Designing an antibody Fv against the monooxygenase YdhR

How does an antibody grip a largely helical surface where acidic side chains lie among small alanines and a few basic and aromatic groups? Charged groups are costly to take out of water, and small residues offer little to wrap around. This is the problem posed by a site on the bacterial monooxygenase YdhR.

Target sequence: MKQLLVFEFPSTGPFGPEAEAAYADLADDIAGQEGLVWKVWTEDPQREVAGGVYLFADEASARAYVEKHTARLAGFGITDITATAYEVNEGLSRVDHALLER

Starting design: VH: QVQLVESGGGVVRPGRSLRLSCAASGFSISKFKMNWVRQAPGKGLEWVAYIRGRASRKYYRDSVKGRFTISRDDSKNTLYLQMNSLRTEDTAVYYCARRGNPFSDDPDADPGMDVWGLGTTVTVSS VL: DIVMTQSPLSLSVTPGEPASISCRSSQSLQNPFIPTRFDWYLQKPGHSPQLLIYLVSNRFSGVPDRFSGSGSGTEYTLKISRVEAEDVGVYYCMQDFLGSITFGQGTKLEIK

Backbone model:
Amino acid sequence: MKQLLVFEFPSTGPFGPEAEAAYADLADDIAGQEGLVWKVWTEDPQREVAGGVYLFADEASARAYVEKHTARLAGFGITDITATAYEVNEGLSRVDHALLER
Amino acid sequence: QVQLVESGGGVVRPGRSLRLSCAASGFSISKFKMNWVRQAPGKGLEWVAYIRGRASRKYYRDSVKGRFTISRDDSKNTLYLQMNSLRTEDTAVYYCARRGNPFSDDPDADPGMDVWGLGTTVTVSS
Amino acid sequence: DIVMTQSPLSLSVTPGEPASISCRSSQSLQNPFIPTRFDWYLQKPGHSPQLLIYLVSNRFSGVPDRFSGSGSGTEYTLKISRVEAEDVGVYYCMQDFLGSITFGQGTKLEIK
Repeated sequence: MKQLLVFEFPSTGPFGPEAEAAYADLADDIAGQEGLVWKVWTEDPQREVAGGVYLFADEASARAYVEKHTARLAGFGITDITATAYEVNEGLSRVDHALLER
Repeated sequence: QVQLVESGGGVVRPGRSLRLSCAASGFSISKFKMNWVRQAPGKGLEWVAYIRGRASRKYYRDSVKGRFTISRDDSKNTLYLQMNSLRTEDTAVYYCARRGNPFSDDPDADPGMDVWGLGTTVTVSS
Repeated sequence: DIVMTQSPLSLSVTPGEPASISCRSSQSLQNPFIPTRFDWYLQKPGHSPQLLIYLVSNRFSGVPDRFSGSGSGTEYTLKISRVEAEDVGVYYCMQDFLGSITFGQGTKLEIK
């Protein structure tokens, strides 16, 4: 059963193209994460938040990633993390052109 | 045994092209950020380009952007540098080097440039 | 691009004595969400460069513990507690912070 994860945490930057350069290695590591279908990186400089929306192939891989990434962010001093998991309605999502497989 | 071997260097006139190859053995280049670094005679090290292990994103120093193309063939485990519109200031020894991702759990993926080739010489002269 | 400035550009050291090489970046290399991507390399005469120190202070496998790295922000230092004849060569600092890599000019270390 596919899982959608939504992460959000405080961030003062970098954002935009500067973030692309600074976080490229982290993005490469995430791309190799077991069970990841895709990630959309999210940011809002005005509200000073960053995060991501992830689609995982199954609940076990999603849960493993939440543990790993939350621990990683805590190691950088980020403790105000919101991480919420949702089941995906695949039938409705495909009607709306969702890419649910890699 | 982890190894990188460059080839394809030579003597060419300005405006011509060369293609450098870097054959890797003992590891998969798809897991590493692969770099070209050059050194002009009697000068220091100068980064030229890299290609990222996943996604295959490419980055270039400004002076070569638009003239050089970095690429890789994962099935041949080989890194390439296509050098077009060569100039005399491109004269150098060209090294390939791998670099691990600092976020990786892989114990063999050191985040520095831990493996370098012996280099291949490119001379651009009239 | 981030400019990396090494000092001194040349060192002549009596065997057994310490050596220190500094590297200054034109802007801070630190970000709270990533490790500091700053390395030291040695190029011995006639050889390819070799990794000494990665991520500011981590010795690469096989590098003697007489080598140490430190620093933060814009200031970084490589120290050799007791210079040996095999340490002769050119030392380079390197950063990989904002998508392009730059090296310092190099510091040539010689034995007196």

All structures and outcomes here come from computation, and none from experiment. Residues are numbered sequentially along each chain, not by an antibody convention. Each trial is made from and compared with the reference, the best design so far.

1. Are histidine in place of heavy-chain Pro102 and serine in place of light-chain Ile34 predicted to render the binder less effective? Result: No; about equally effective, and the reference stands. Pro102 rests against target Asp25, whereas histidine finds no lasting partner. Ile34 lies against target Ala22 and Tyr23, whereas serine only grazes Ala22 and Phe76. Neither original contact seems essential.

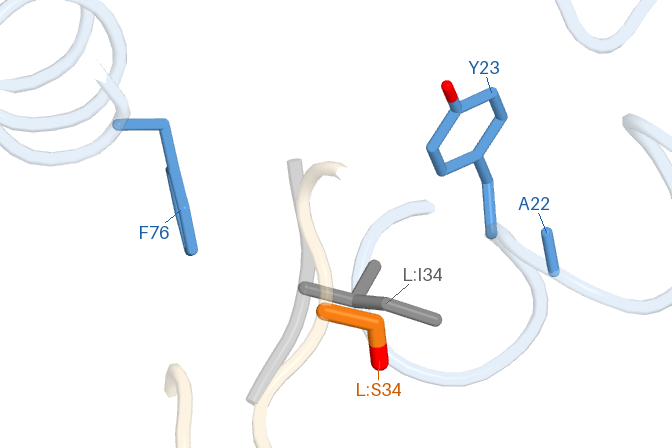
Serine in place of light-chain Ile34 beside target Ala22, Tyr23 and Phe76, with the old side chain gray, the new orange and target residues blue. Only one of the repeated predictions is pictured each time, with dashes for its possible hydrogen bonds; some don't hold up in repeat predictions, and the text doesn't count them.

2. Do serine in place of heavy-chain Arg54 and alanine in place of heavy-chain Pro102 hurt binding? Result: Yes, they hurt predicted binding. Arg54 hydrogen-bonds to the backbone of target Asp28 and covers Ala31 and Gly32, while Pro102 meets target Asp25. The variant cannot be placed reliably. Since Pro102 is replaceable in trial 1, suspicion falls on shortening residue 54, though this pair does not isolate it.

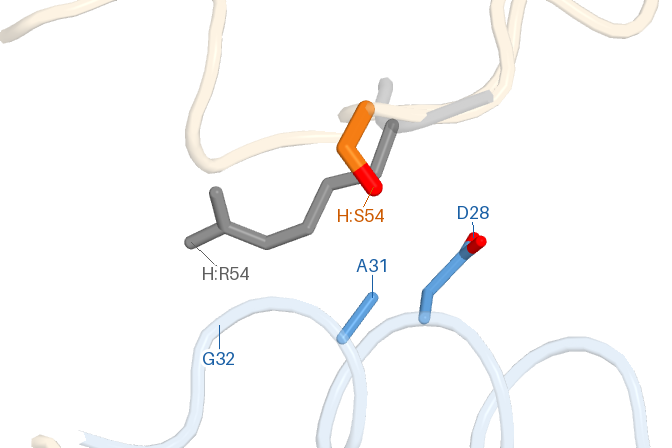
Serine in place of heavy-chain Arg54, with target Asp28, Ala31 and Gly32.

3. Is the variant with methionine in place of light-chain Pro32 predicted to bind more strongly? Result: No, it appears comparable. Proline brushes target Phe76, and methionine brushes Pro10, Phe76 and Ile78. Nearby, light-chain Asn31 gains a hydrogen bond to the backbone of target Gly13, and light-chain Pro35 settles against target Phe76. These additions bring no evident advantage, and proline stays.

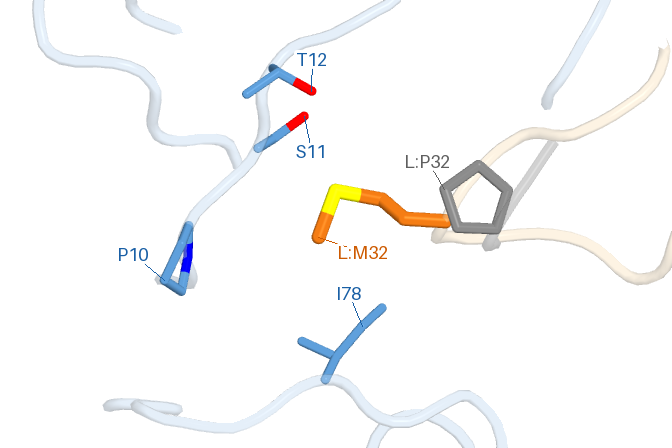
Methionine in place of light-chain Pro32, with target Pro10, Ser11, Thr12 and Ile78.

4. With methionine in place of heavy-chain Asn101 and arginine in place of light-chain Phe33, how well is the binder expected to bind? Result: Probably less well than before. Asn101 touches target Asp25 and hydrogen-bonds to its backbone, and Phe33 lies against target Ser11, Tyr23 and Ile78. The variant has no dependable modelled position. Methionine's side chain cannot donate that hydrogen bond, and arginine brings charge to a largely nonpolar patch, so either could be responsible.

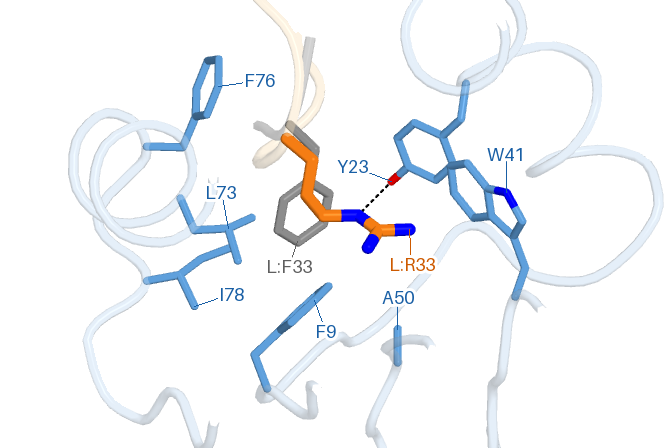
Arginine in place of light-chain Phe33, with target residues including Tyr23, Phe76 and Ile78.

5. Does histidine in place of heavy-chain Asn101 render the binder less effective? Result: Yes, less effective in the prediction. Here position 101 changes alone, so the loss belongs to it. How the variant sits is uncertain, but a plausible inference is that the bulkier ring cannot reproduce the compact amide's hydrogen bond to the backbone of target Asp25.

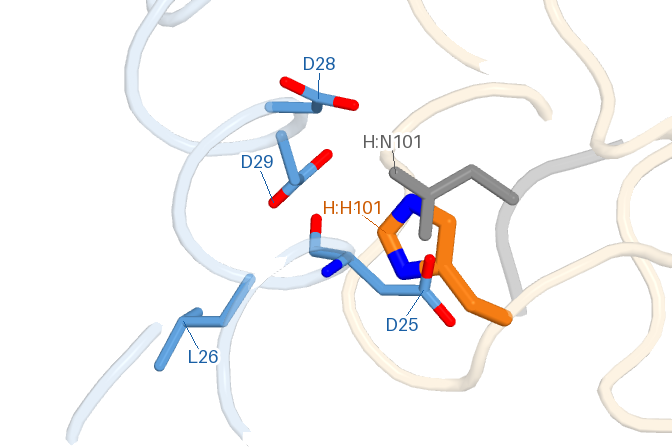
Histidine in place of heavy-chain Asn101, with target Asp25, Leu26, Asp28 and Asp29.

6. Do tyrosine in place of heavy-chain Phe103 and lysine in place of light-chain Leu98 hurt binding? Result: No, predicted binding is essentially unchanged. Phe103 nestles among target Asp25, Leu26, Asp29, Arg72 and Phe76, and tyrosine keeps all but Phe76. Leu98 skims target Glu18 and Ala21, whereas lysine forms a salt bridge with Glu18. A gain may offset a loss, or both may be minor; neither substitution is kept.

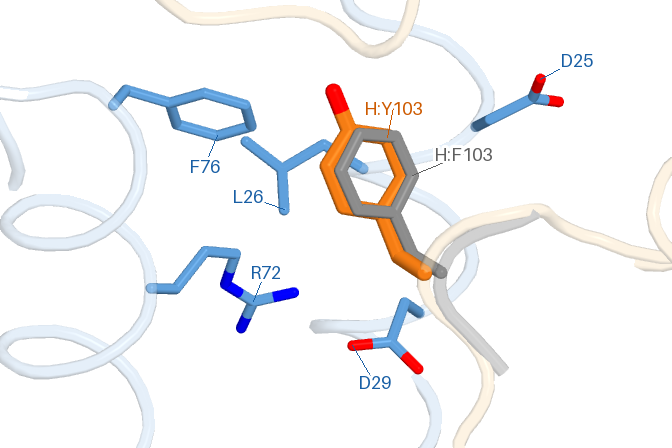
Tyrosine in place of heavy-chain Phe103, with target Asp25, Leu26, Asp29, Arg72 and Phe76.

7. Is the variant with glycines in place of heavy-chain Phe103 and Ser104 predicted to bind more strongly? Result: No, it appears to bind more weakly. No trustworthy arrangement of the complex emerges. Ser104 only grazes target Asp29, so losing the well-surrounded Phe103 ring is the likelier cause, although adjacent glycines may also loosen this loop, CDR-H3.

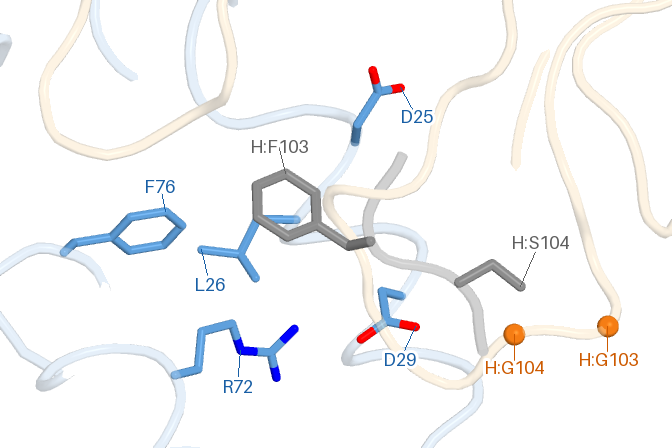
Glycines in place of heavy-chain Phe103 and Ser104, laid onto the reference pose, with target Asp25, Leu26, Asp29, Arg72 and Phe76.

8. With arginine in place of heavy-chain Gly53, how well is the binder expected to bind? Result: Probably about as well as before. This CDR-H2 glycine has no stable contact, and arginine makes only a glancing one with target Asp28. No salt bridge appears: putting a positive charge near an acid does not ensure that they pair.

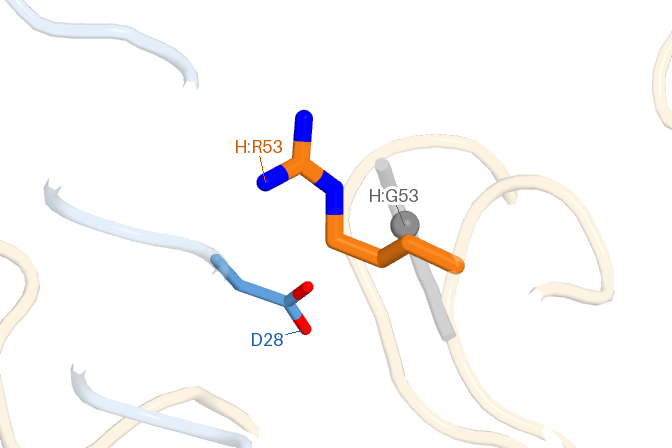
Arginine in place of heavy-chain Gly53, with target Asp28.

9. Does proline in place of heavy-chain Gly53 render the binder less effective? Result: No, it is predicted to be far more effective, and this variant becomes the reference. Proline presses against target Asp28 where glycine offers no steady contact, although heavy-chain Arg52 loses its hydrogen bond to the backbone of target Ala24. Since arginine here brings no benefit, merely adding a side chain is insufficient. Proline's ring probably supplies close packing while holding the loop in a useful shape.

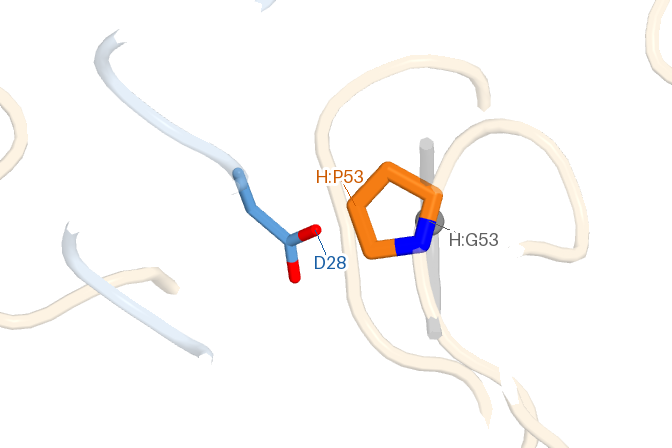
Proline in place of heavy-chain Gly53, with target Asp28.

10. Do tyrosine in place of heavy-chain Arg54 and asparagine in place of light-chain Phe33 hurt binding? Result: No, they help predicted binding, and both join Pro53 in the reference. Arg54 by now lies only against target Ala31, whereas tyrosine spans Asp28, Ala31 and Gly32, whose two small residues may leave room for a flat ring. Light-chain residue 33 trades target Tyr23 for Phe76, and the backbone of heavy-chain Phe103 gains a hydrogen bond to target Arg72. The credit belongs to the pair.

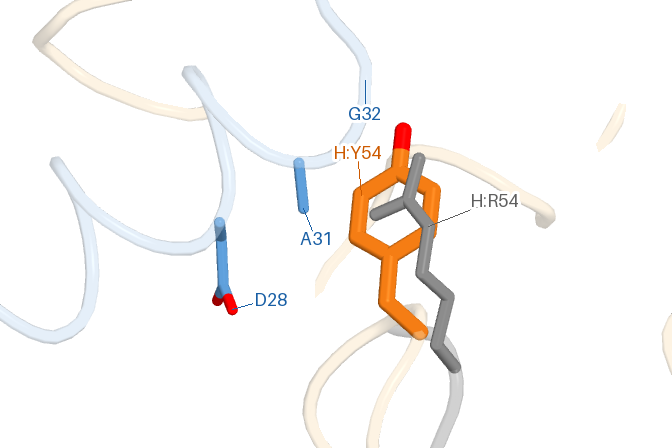
Tyrosine in place of heavy-chain Arg54, with target Asp28, Ala31 and Gly32.

11. Is the variant with histidine in place of heavy-chain Tyr54 predicted to bind more strongly? Result: No, it appears to bind more weakly. Histidine still meets target Asp28 and Ala31 and adds a hydrogen bond to the Asp28 backbone, but it misses Gly32. Light-chain Leu98 also loses its packing against target Ala21. Broad coverage seems worth more here than the extra hydrogen bond.

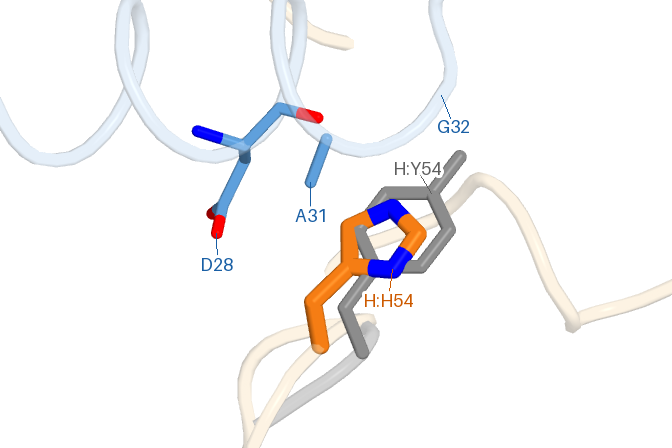
Histidine in place of heavy-chain Tyr54, with target Asp28, Ala31 and Gly32.

12. With aspartate in place of heavy-chain Asn101 and histidine in place of heavy-chain Phe103, how well is the binder expected to bind? Result: Probably less well than before. Aspartate hydrogen-bonds to the target backbone at Asp29 instead of Asp25, and sets a negative charge near Asp25, Asp28 and Asp29. Histidine retains target Asp25, Leu26 and Asp29 but loses Arg72 and Phe76. Repulsion and reduced packing may both contribute.

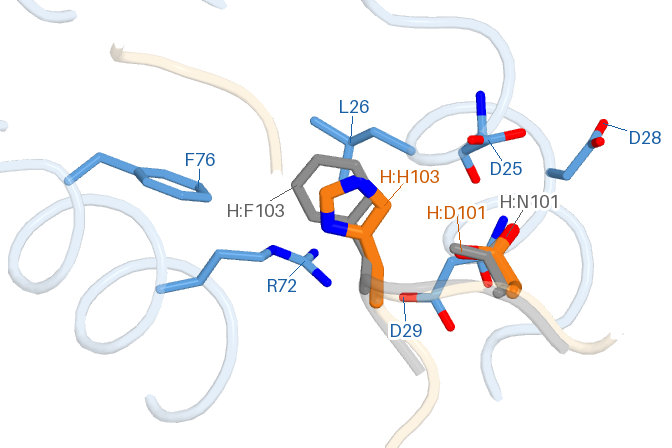
Aspartate in place of heavy-chain Asn101 and histidine in place of heavy-chain Phe103, with target Asp25, Leu26, Asp28, Asp29, Arg72 and Phe76.

13. Do histidine in place of heavy-chain Tyr54 and tyrosine in place of light-chain Arg37 render the binder less effective? Result: No; about equally effective as modelled, so the reference stands. Histidine makes the same contacts as in trial 11. Tyrosine replaces arginine's salt bridge to target Asp25 with a hydrogen bond and stays packed against it. Because histidine alone is unfavorable, Tyr37 appears to compensate, at least in this combination.

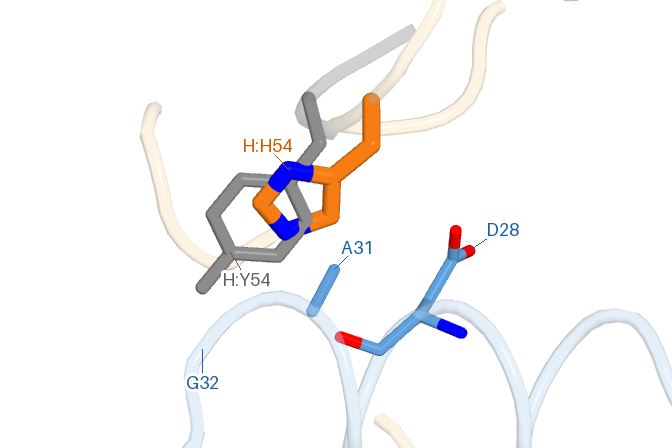
Histidine in place of heavy-chain Tyr54, beside target Asp28, Ala31 and Gly32.

14. Do aspartate in place of light-chain Arg37 and serine in place of light-chain Leu98 hurt binding? Result: No, computed binding is essentially unchanged. The salt bridge to target Asp25 gives way to two neighboring negative charges. Leucine's packing against target Ala21 and Ala22 dwindles to serine's faint touch on Ala21. Both changes look costly, and the contacts do not explain the tolerance.

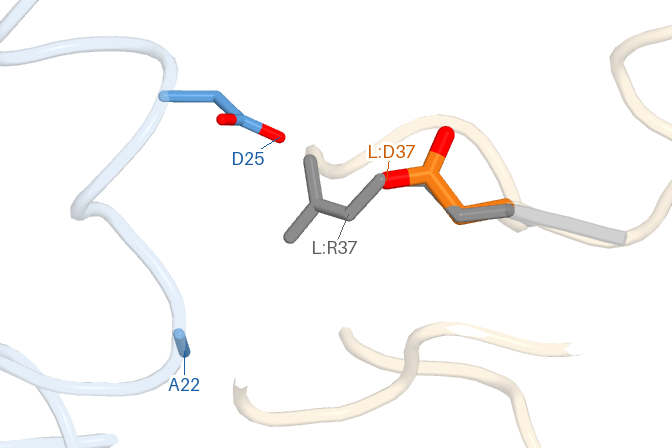
Aspartate in place of light-chain Arg37, with target Ala22 and Asp25.

15. Is the variant with threonine in place of light-chain Leu98 predicted to bind more strongly? Result: No, it appears comparable. Leucine reaches from CDR-L3 to target Ala21 and Ala22, while the shorter threonine holds no persistent contact. Together with the lysine and serine variants, this suggests that the position contributes little.

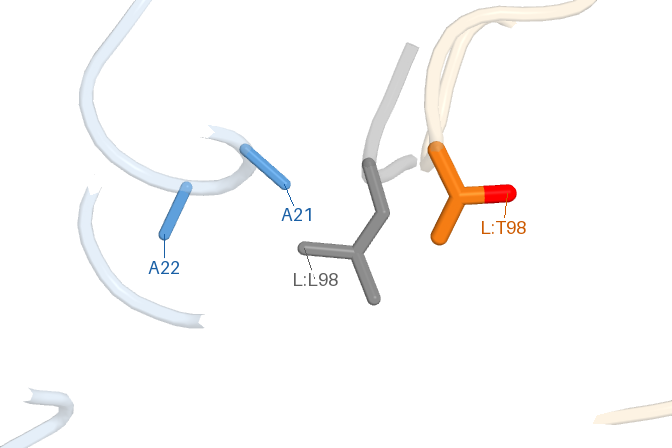
Threonine in place of light-chain Leu98, with target Ala21 and Ala22.

16. With glutamate in place of heavy-chain Phe103, how well is the binder expected to bind? Result: Probably less well than before. Glutamate still touches target Asp25 and Leu26, and its backbone still hydrogen-bonds to Arg72, but packing against Asp29, Arg72 and Phe76 disappears. This spot seems to need a broad aromatic surface, which a flexible acid cannot supply even with an arginine nearby.

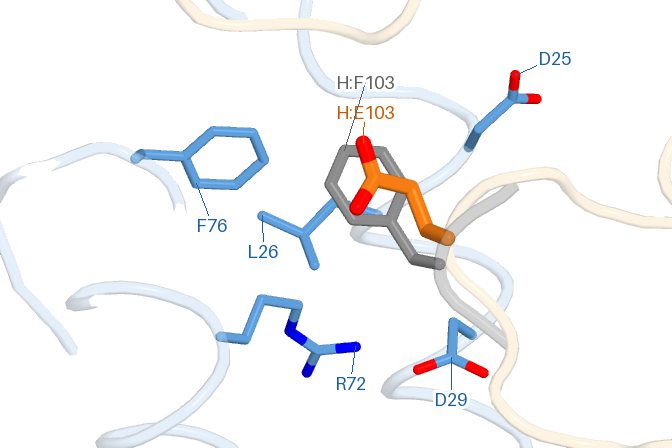
Glutamate in place of heavy-chain Phe103, with target Asp25, Leu26, Asp29, Arg72 and Phe76.

17. Do histidine in place of heavy-chain Arg52 and leucine in place of heavy-chain Phe103 render the binder less effective? Result: Yes, it is predicted to be far less effective. Arg52 lies against target Ala24 and Asp28 and forms salt bridges with Asp25 and Asp28. A shorter, mostly neutral histidine is unlikely to bridge both acids, and leucine probably fills less of the space that Phe103 occupies. The variant's placement is too uncertain to confirm either explanation.

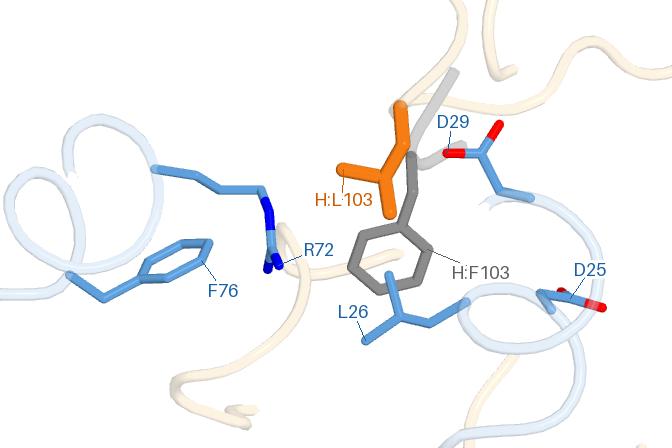
Leucine in place of heavy-chain Phe103, with target Asp25, Leu26, Asp29, Arg72 and Phe76.

18. Does isoleucine in place of light-chain Asn31 hurt binding? Result: No, predicted binding is essentially unchanged. Asparagine skims target Ala22, and isoleucine sits more fully against it. An alanine offers little nonpolar surface to bury, which may be why the closer contact earns nothing. The reference stands.

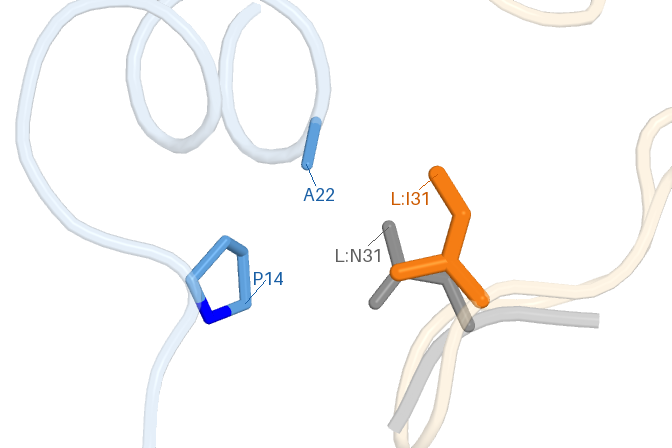
Isoleucine in place of light-chain Asn31, with target Pro14 and Ala22.

The best design overall comes from trial 10. It carries proline in place of heavy-chain Gly53, tyrosine in place of heavy-chain Arg54 and asparagine in place of light-chain Phe33. It is predicted to bind far better than the start, with moderate confidence in its modelled interface.

Final design: VH: QVQLVESGGGVVRPGRSLRLSCAASGFSISKFKMNWVRQAPGKGLEWVAYIRPYASRKYYRDSVKGRFTISRDDSKNTLYLQMNSLRTEDTAVYYCARRGNPFSDDPDADPGMDVWGLGTTVTVSS VL: DIVMTQSPLSLSVTPGEPASISCRSSQSLQNPNIPTRFDWYLQKPGHSPQLLIYLVSNRFSGVPDRFSGSGSGTEYTLKISRVEAEDVGVYYCMQDFLGSITFGQGTKLEIK

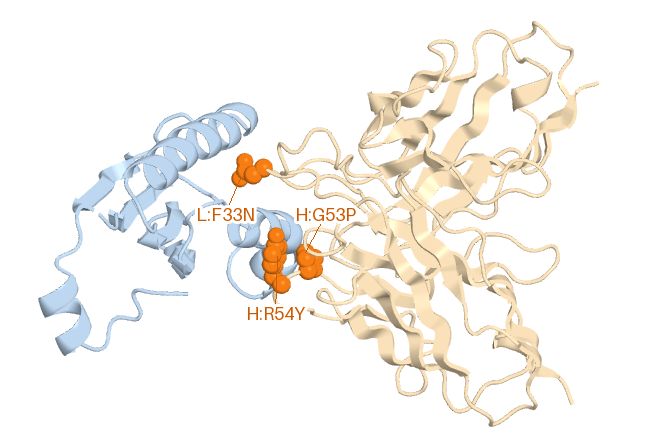
The whole final complex, target pale blue and binder pale orange, with side chains that differ from the start as orange spheres.

What, then, does this target want? The predictions favor a heavy chain fitted closely to the helix bearing target Asp25, Asp28 and Asp29. In CDR-H2, that means proline at 53, the clearest single gain, and tyrosine at 54 across target Ala31 and Gly32. Arginine at 52 pairs with two of the acids, though it is never varied alone. In CDR-H3, they favor a compact neutral amide at 101 and phenylalanine, or perhaps tyrosine, at 103. Heavy-chain Lys33 and Asp105 add salt bridges to target Asp25 and Lys68 respectively, but their importance is untested.

The light chain appears more forgiving at 31, 32, 34, 37 and 98, while its Asn33 is favored as part of a pair. The predictions argue against shrinking or charging heavy-chain 103, putting bulk or acid at heavy-chain 101, and shortening heavy-chain 52 or 54 without compensation.